# Editing a minibinder against a DUF493 domain-containing protein

The target is a DUF493 domain-containing protein from unclassified Bacteroidota: MKIQKSTNGHPKKFDYPTQGELQFPVTYELKVVFDAHSDDTEIKNRLEAIFKQLQISHAFSGIKTSSKGSYRSYSYQVSIVDKTTMENLYTELKSVPGLKTAL

The starting binder has 88 residues: MSAEERIAALEGQLEEISDQGYGFGGAYKLIEEARRDSRAAIAAFYTKELIARYVVGEEELEKARRFFRILREILFIIYEQREREAAQ

Predicted starting complex, target first:
């Protein structure tokens, strides 16, 4: 079991999804990172078009520029209904020109 | 060394990884939330770790695993500290 020593005197287990299967629906903050010279409006439009195409509930939560200025990230709160939708989302994200990471 | 000193050192390691253009949404919010609700923060951490399985390429997978390992350690230091304080 994953947390034997930290359970001294505690409830027996944290019931965490440690077995490799994600429980759906899932809501989380998605951060997508691009090189900092990207057009914010174009990027947001492209990302939101993907969310709409896949019928993913989303809310924009911000833009951040890295401390050295080389990267710019776009954050969304997303709700993903099933595994197939999540796989499709990340497949579509990988096709976006200039995307560095999405997690 | 003290829990706070261990956490600070680990946070420095997370910053080094983030400065390489890698990060994931909400990581520092999880650390702050752990001081309020350690169990909820740990549950959210494991959910994010599972999401990473669907989404990272091989090079990013290694960075993600290091990031998750360090973040997990921070969250459990905070959890154990709070459990000890609650027992006093």
């Amino acid at each position: 079991m994953k947390i034997q020593k930290s359970t001294n005197g505690h409830p027996k287990k944290f019931d965490y999804p440690t077995q490799g299967e994600l429980q759906f629906p899932v809501t989380y903050e998605l951060k997508v990172v691009f090189d900092a010279h990207s057009d914010d409006t174009e990027i947001k439009n492209r990302l939101e078009a993907i969310f709409k195409q896949l019928q993913i509930s989303h809310a924009f939560s911000g833009i951040k520029t890295s401390s050295k200025g080389s990267y710019r990230s776009y954050s969304y709160q997303v709700s993903i209904v099933d595994k197939t939708t999540m796989e499709n989302l990340y497949t579509e994200l990988k096709s976006v020109p200039g995307l560095k990471t999405a997690l | 060394m003290s829990a706070e000193e261990r956490i600070a050192a680990l946070e420095g390691q997370l910053e080094e990884i983030s400065d390489q253009g890698y990060g994931f949404g909400g990581a520092y919010k999880l650390i702050e939330e752990a001081r309020r609700d350690s169990r909820a923060a740990i549950a959210a951490f494991y959910t994010k770790e599972l999401i990473a399985r669907y989404v990272v390429g091989e090079e990013e997978l290694e960075k993600a695993r290091r990031f998750f390992r360090i973040l997990r350690e921070i969250l459990f230091i905070i959890y154990e500290q709070r459990e000890r304080e609650a027992a006093q």

The binder's third helix lies across a largely hydrophobic target surface that includes Phe14, Leu22, Tyr28, Met86 and the terminal Leu103. Its first two helices meet a more polar area around target Glu29 and Ser67. All structures and binding outcomes here are computed predictions, and none comes from an assay. Each design is made from the best so far, the incumbent, and compared with it.

1. G21I replaces a loop glycine that grazes target Val33, Tyr71 and Thr101, and Y54N replaces a helix 3 ring resting on target Leu22, Lys83 and Met86. If both edits are made, predicted binding is poorer. The pose shifts, Ile21 finds no steady partner, and Asn54 only brushes target Lys83. Lost ring packing may contribute.

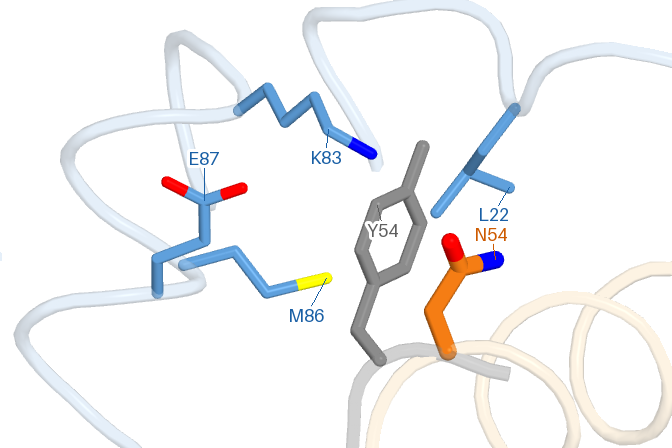
Y54N near target Leu22, Lys83 and Met86, with the old side chain gray, the new one orange and target residues blue. These views use one predicted model apiece and draw its polar contacts as dashes; the discussion ignores those that don't recur across predictions.

2. G25Q changes a loop glycine whose backbone hydrogen-bonds to target Leu103, and R39E reverses a helix 3 charge beside target Phe14. The thing to know about this pair is that it weakens the modelled interaction. No reliable pose emerges, so contacts cannot explain why.

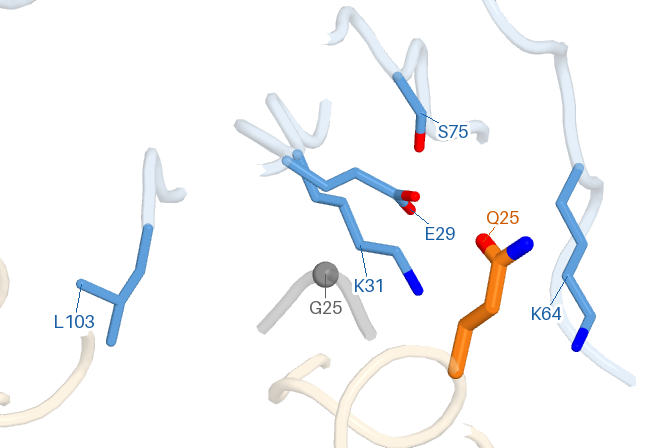
G25Q, laid onto the incumbent's pose, near target Glu29, Lys31 and Leu103.

3. F24A removes a loop ring touching target Leu103, and Y79T removes a helix 4 ring touching target Phe14. I'd call the pair a predicted loser for binding. The binder's placement becomes uncertain, so lost aromatic packing is only a plausible cause.

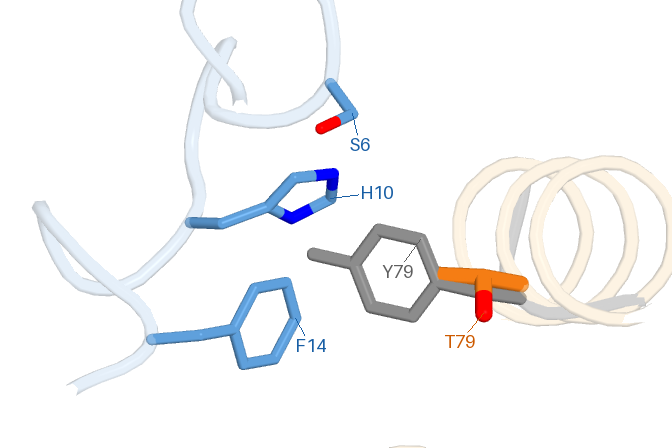
Y79T, laid onto the incumbent's pose, near target Ser6, His10 and Phe14.

4. Y54E puts an acid where the ring meets target Leu22, Lys83 and Met86, while E83Q alters a helix 4 residue with no steady contact. With these edits, binding is expected to be comparable, and the incumbent stays. The binder docks differently, with Glu54 hydrogen-bonding to target Ser66 and Ser70, so this says little about an acid at the original site.

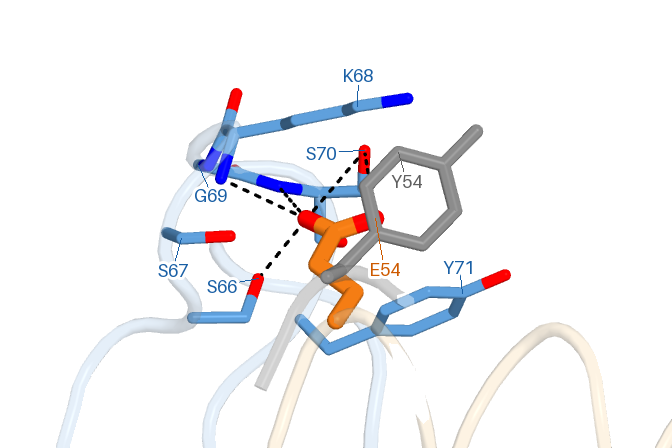
Y54E near target Ser66, Ser67 and Ser70, with the old binder laid onto the new pose.

5. I42F enlarges a helix 3 residue that has no lasting contact with the target. The thing to know is that it greatly strengthens the predicted interaction, making this design the incumbent. Phe42 lies against target Phe14, and the binder's Gly23 backbone gains a hydrogen bond to target Thr101. The ring probably spans a gap that isoleucine cannot.

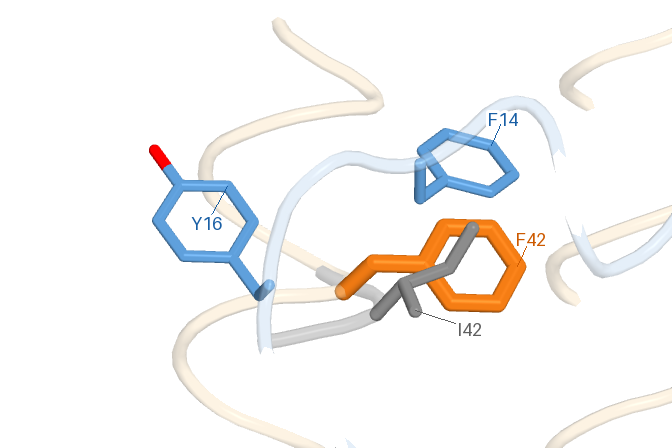
I42F near target Phe14 and Tyr16.

6. I51M changes a helix 3 residue nestled among target Leu22, Tyr28 and Met86. I'd call it a loser for computed binding. Met51 trades target Met86 for Val26, and the binder's Lys48 stops packing against target Leu103. A long, flexible chain may fit here less well than a compact, branched one.

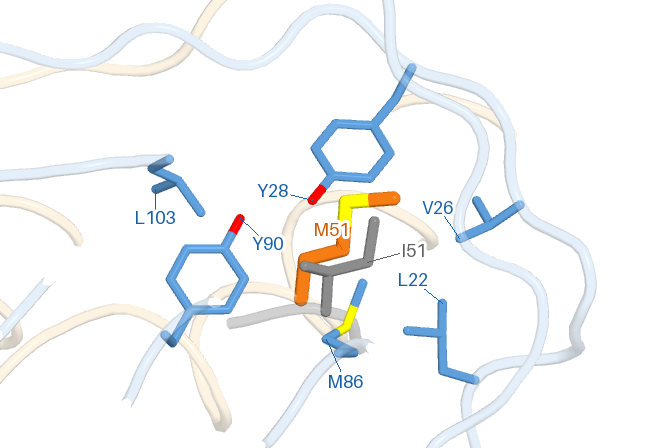
I51M near target Leu22, Val26, Tyr28 and Met86.

7. G23I and G26Y add bulk to loop glycines whose backbones hydrogen-bond to target Thr101 and Glu29, respectively. If both are made, predicted binding is far poorer. Tyr26 reaches target Lys31 and Leu103, but Ile23 has no stable contact, the pose shifts, and hydrogen bonds to target Ser67 and Thr101 disappear. The loop may be unable to hold both large groups in place.

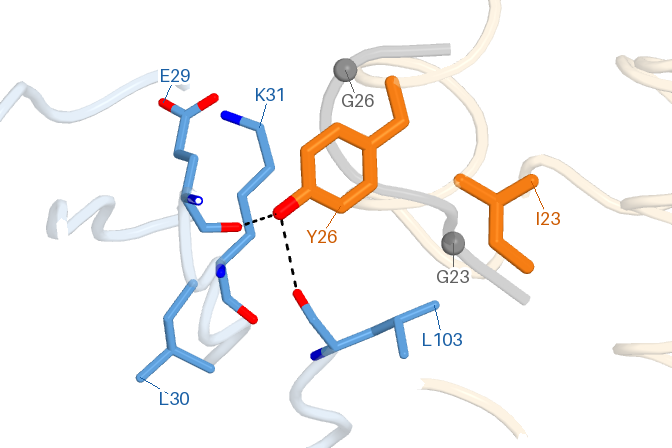
G26Y and G23I with target Glu29, Lys31 and Leu103, the old binder laid onto the new pose.

8. G23D gives an acid to the glycine bonded to target Thr101, and F45L trims a helix 3 residue without steady target contact. What matters about this pair is that it strengthens the modelled interaction, and both edits join the incumbent. Asp23 forms salt bridges with target Lys31 and Lys64, and the binder's Glu15 also pairs with that Lys64. Matching charges probably outweigh the loop's lost backbone hydrogen bonds, though neither edit is tested alone.

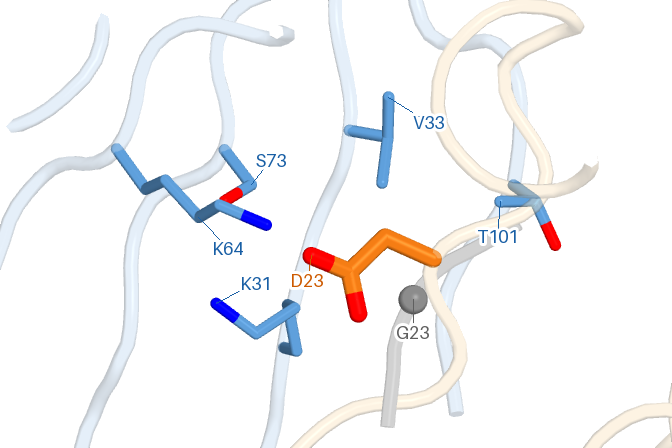
G23D near target Lys31, Lys64 and Thr101.

9. F24Y adds a hydroxyl to the ring on target Leu103, and I51Q puts an amide among target Leu22, Tyr28, Met86 and Leu103. I'd call this a heavy loser for predicted binding. Both residues keep most of their neighbours, but the binder's Glu15 loses target Lys64 and Ser67. Burying polar groups in a greasy patch is a likely cost.

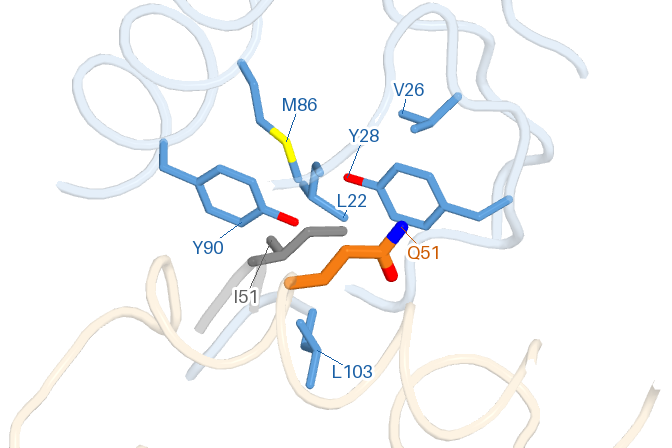
I51Q near target Leu22, Tyr28, Met86 and Leu103.

10. T47Q lengthens a helix 3 residue skimming target Leu22, Val26 and Tyr28, and F76L shrinks a helix 4 residue lying on target Ile3, Lys5 and Pro11. With both edits, binding is expected to be poorer. Gln47 meets target Val26, while Leu76 touches only target His10. A looser hold on the target's N-terminal stretch may be part of the reason.

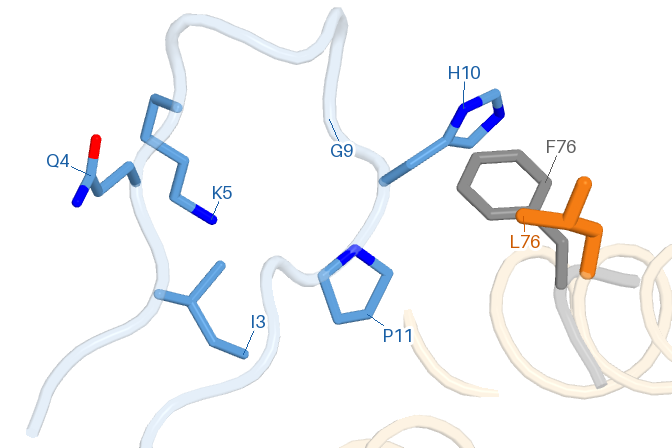
F76L near target Ile3, Lys5, His10 and Pro11.

11. A52Y enlarges a helix 3 alanine facing target Leu103, and F76L again removes the ring on target Ile3, Lys5 and Pro11. The point here is that the computed interaction weakens sharply. Tyr52 still touches target Leu103, but the pose shifts, Leu76 has no steady partner, and the binder's Glu15 loses its polar bonds. Tyrosine may crowd a space suited to a methyl group.

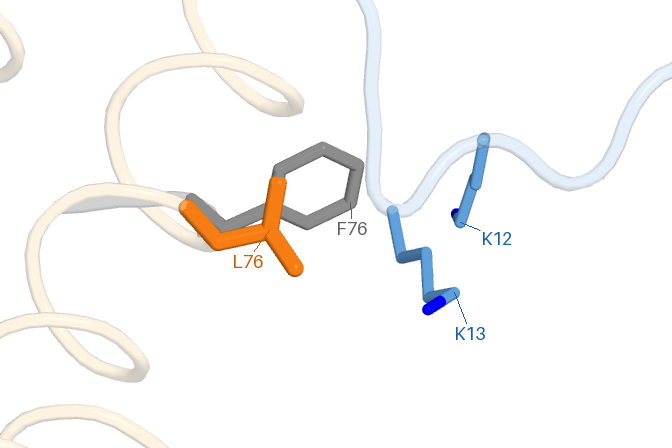
F76L near target Lys12 and Lys13, with the old binder laid onto the new pose.

12. D23E lengthens the acid bridging target Lys31 and Lys64, and Y28R makes a helix 2 position with no steady contact positive. I'd call the pair a loser for modelled binding. Glu23 keeps the salt bridge to target Lys64 alone, and Arg28 finds no partner. The longer acid may sit less well, or the lysines may repel arginine.

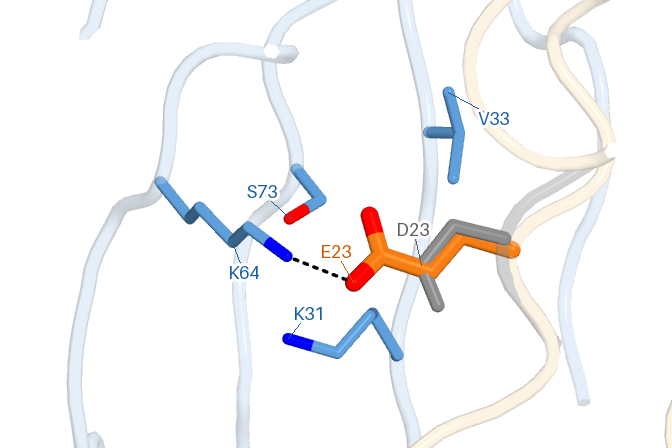
D23E near target Lys31 and Lys64.

13. A52E alone replaces the alanine against target Leu103. If it is made, predicted binding is far poorer. Glu52 hardly reaches that leucine, and the binder's Glu15 loses its salt bridge to target Lys64. Together with design 11, this suggests that position 52 needs a small, nonpolar side chain.

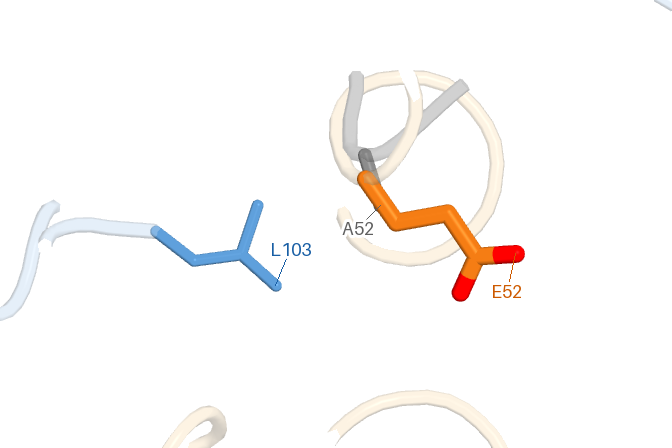
A52E near target Leu103.

14. R39E reverses the charge beside target Phe14, and E80R reverses a helix 4 charge touching target Ile3. The thing to know is that the predicted interaction hardly changes, so the incumbent stays. Glu39 still rests on target Phe14, while Arg80 hydrogen-bonds to the backbone of target Gly9 but approaches the like-charged Lys5. This tolerance hints that G25Q is the costlier edit in design 2, though the backgrounds differ.

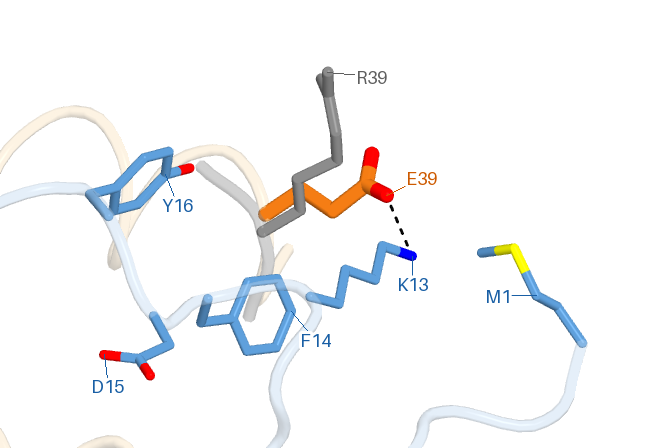
R39E near target Lys13, Phe14 and Asp15.

15. D23A removes the acid paired with target Lys31 and Lys64, and Y54E replaces the ring on target Leu22 and Lys83. I'd call this a loser for computed binding, by a wide margin. Ala23 touches target Lys31 but cannot form salt bridges. Glu54 gains one with target Lys83, apparently too little to repay the combined losses.

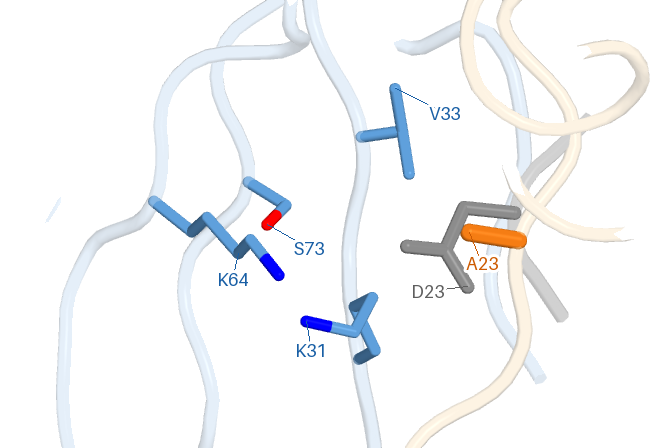
D23A near target Lys31 and Lys64.

16. Y28E puts an acid at the helix 2 position lacking steady contact, and I51V shortens the residue among target Leu22, Tyr28, Met86 and Leu103. If both are made, binding is expected to be better, and this design becomes the incumbent. Glu28 forms a salt bridge with target Lys64, and Val51 keeps isoleucine's partners. The new charge pair may outweigh the one lost between binder Lys29 and target Glu29, but the edits' effects cannot be separated.

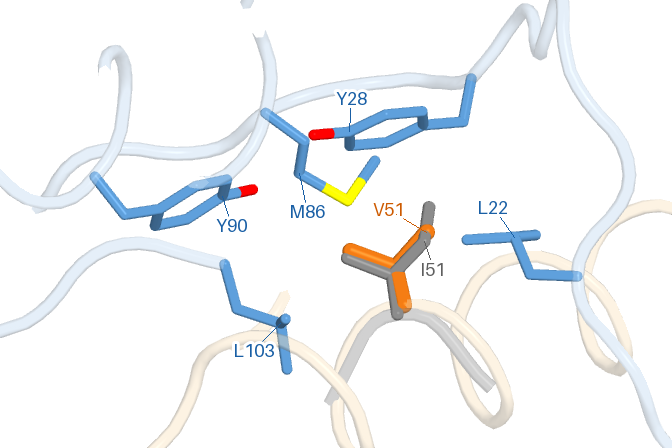
I51V near target Leu22, Tyr28, Met86 and Leu103.

Design 16 is the best overall, carrying G23D, Y28E, I42F, F45L and I51V. It is predicted to bind far better than the start, and its interface is modelled with confidence.

Its sequence is: MSAEERIAALEGQLEEISDQGYDFGGAEKLIEEARRDSRAAFAALYTKELVARYVVGEEELEKARRFFRILREILFIIYEQREREAAQ

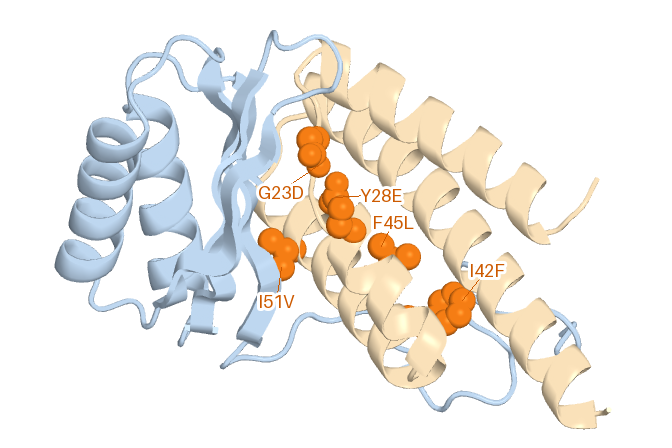
The final complex, with the target pale blue, the binder pale orange and side chains that differ from the start as orange spheres.

The predictions favor a hydrophobic binder face with an acidic edge. On helix 3, that means isoleucine or valine at 51, alanine at 52 against target Leu103, and probably tyrosine at 54 over target Leu22 and Met86. Phenylalanine at 42 gives the clearest single gain, although its contact with target Phe14 is not evident in the final model. At the edge, binder Glu15, Asp23 and Glu28 gather around target Lys64, with Asp23 also reaching target Lys31.

The predictions disfavor long or polar side chains at 51 and bulk or charge at 52. On the weaker evidence of paired edits, they also disfavor bulky replacements for the binder's loop glycines and removal of its rings at 24, 76 and 79.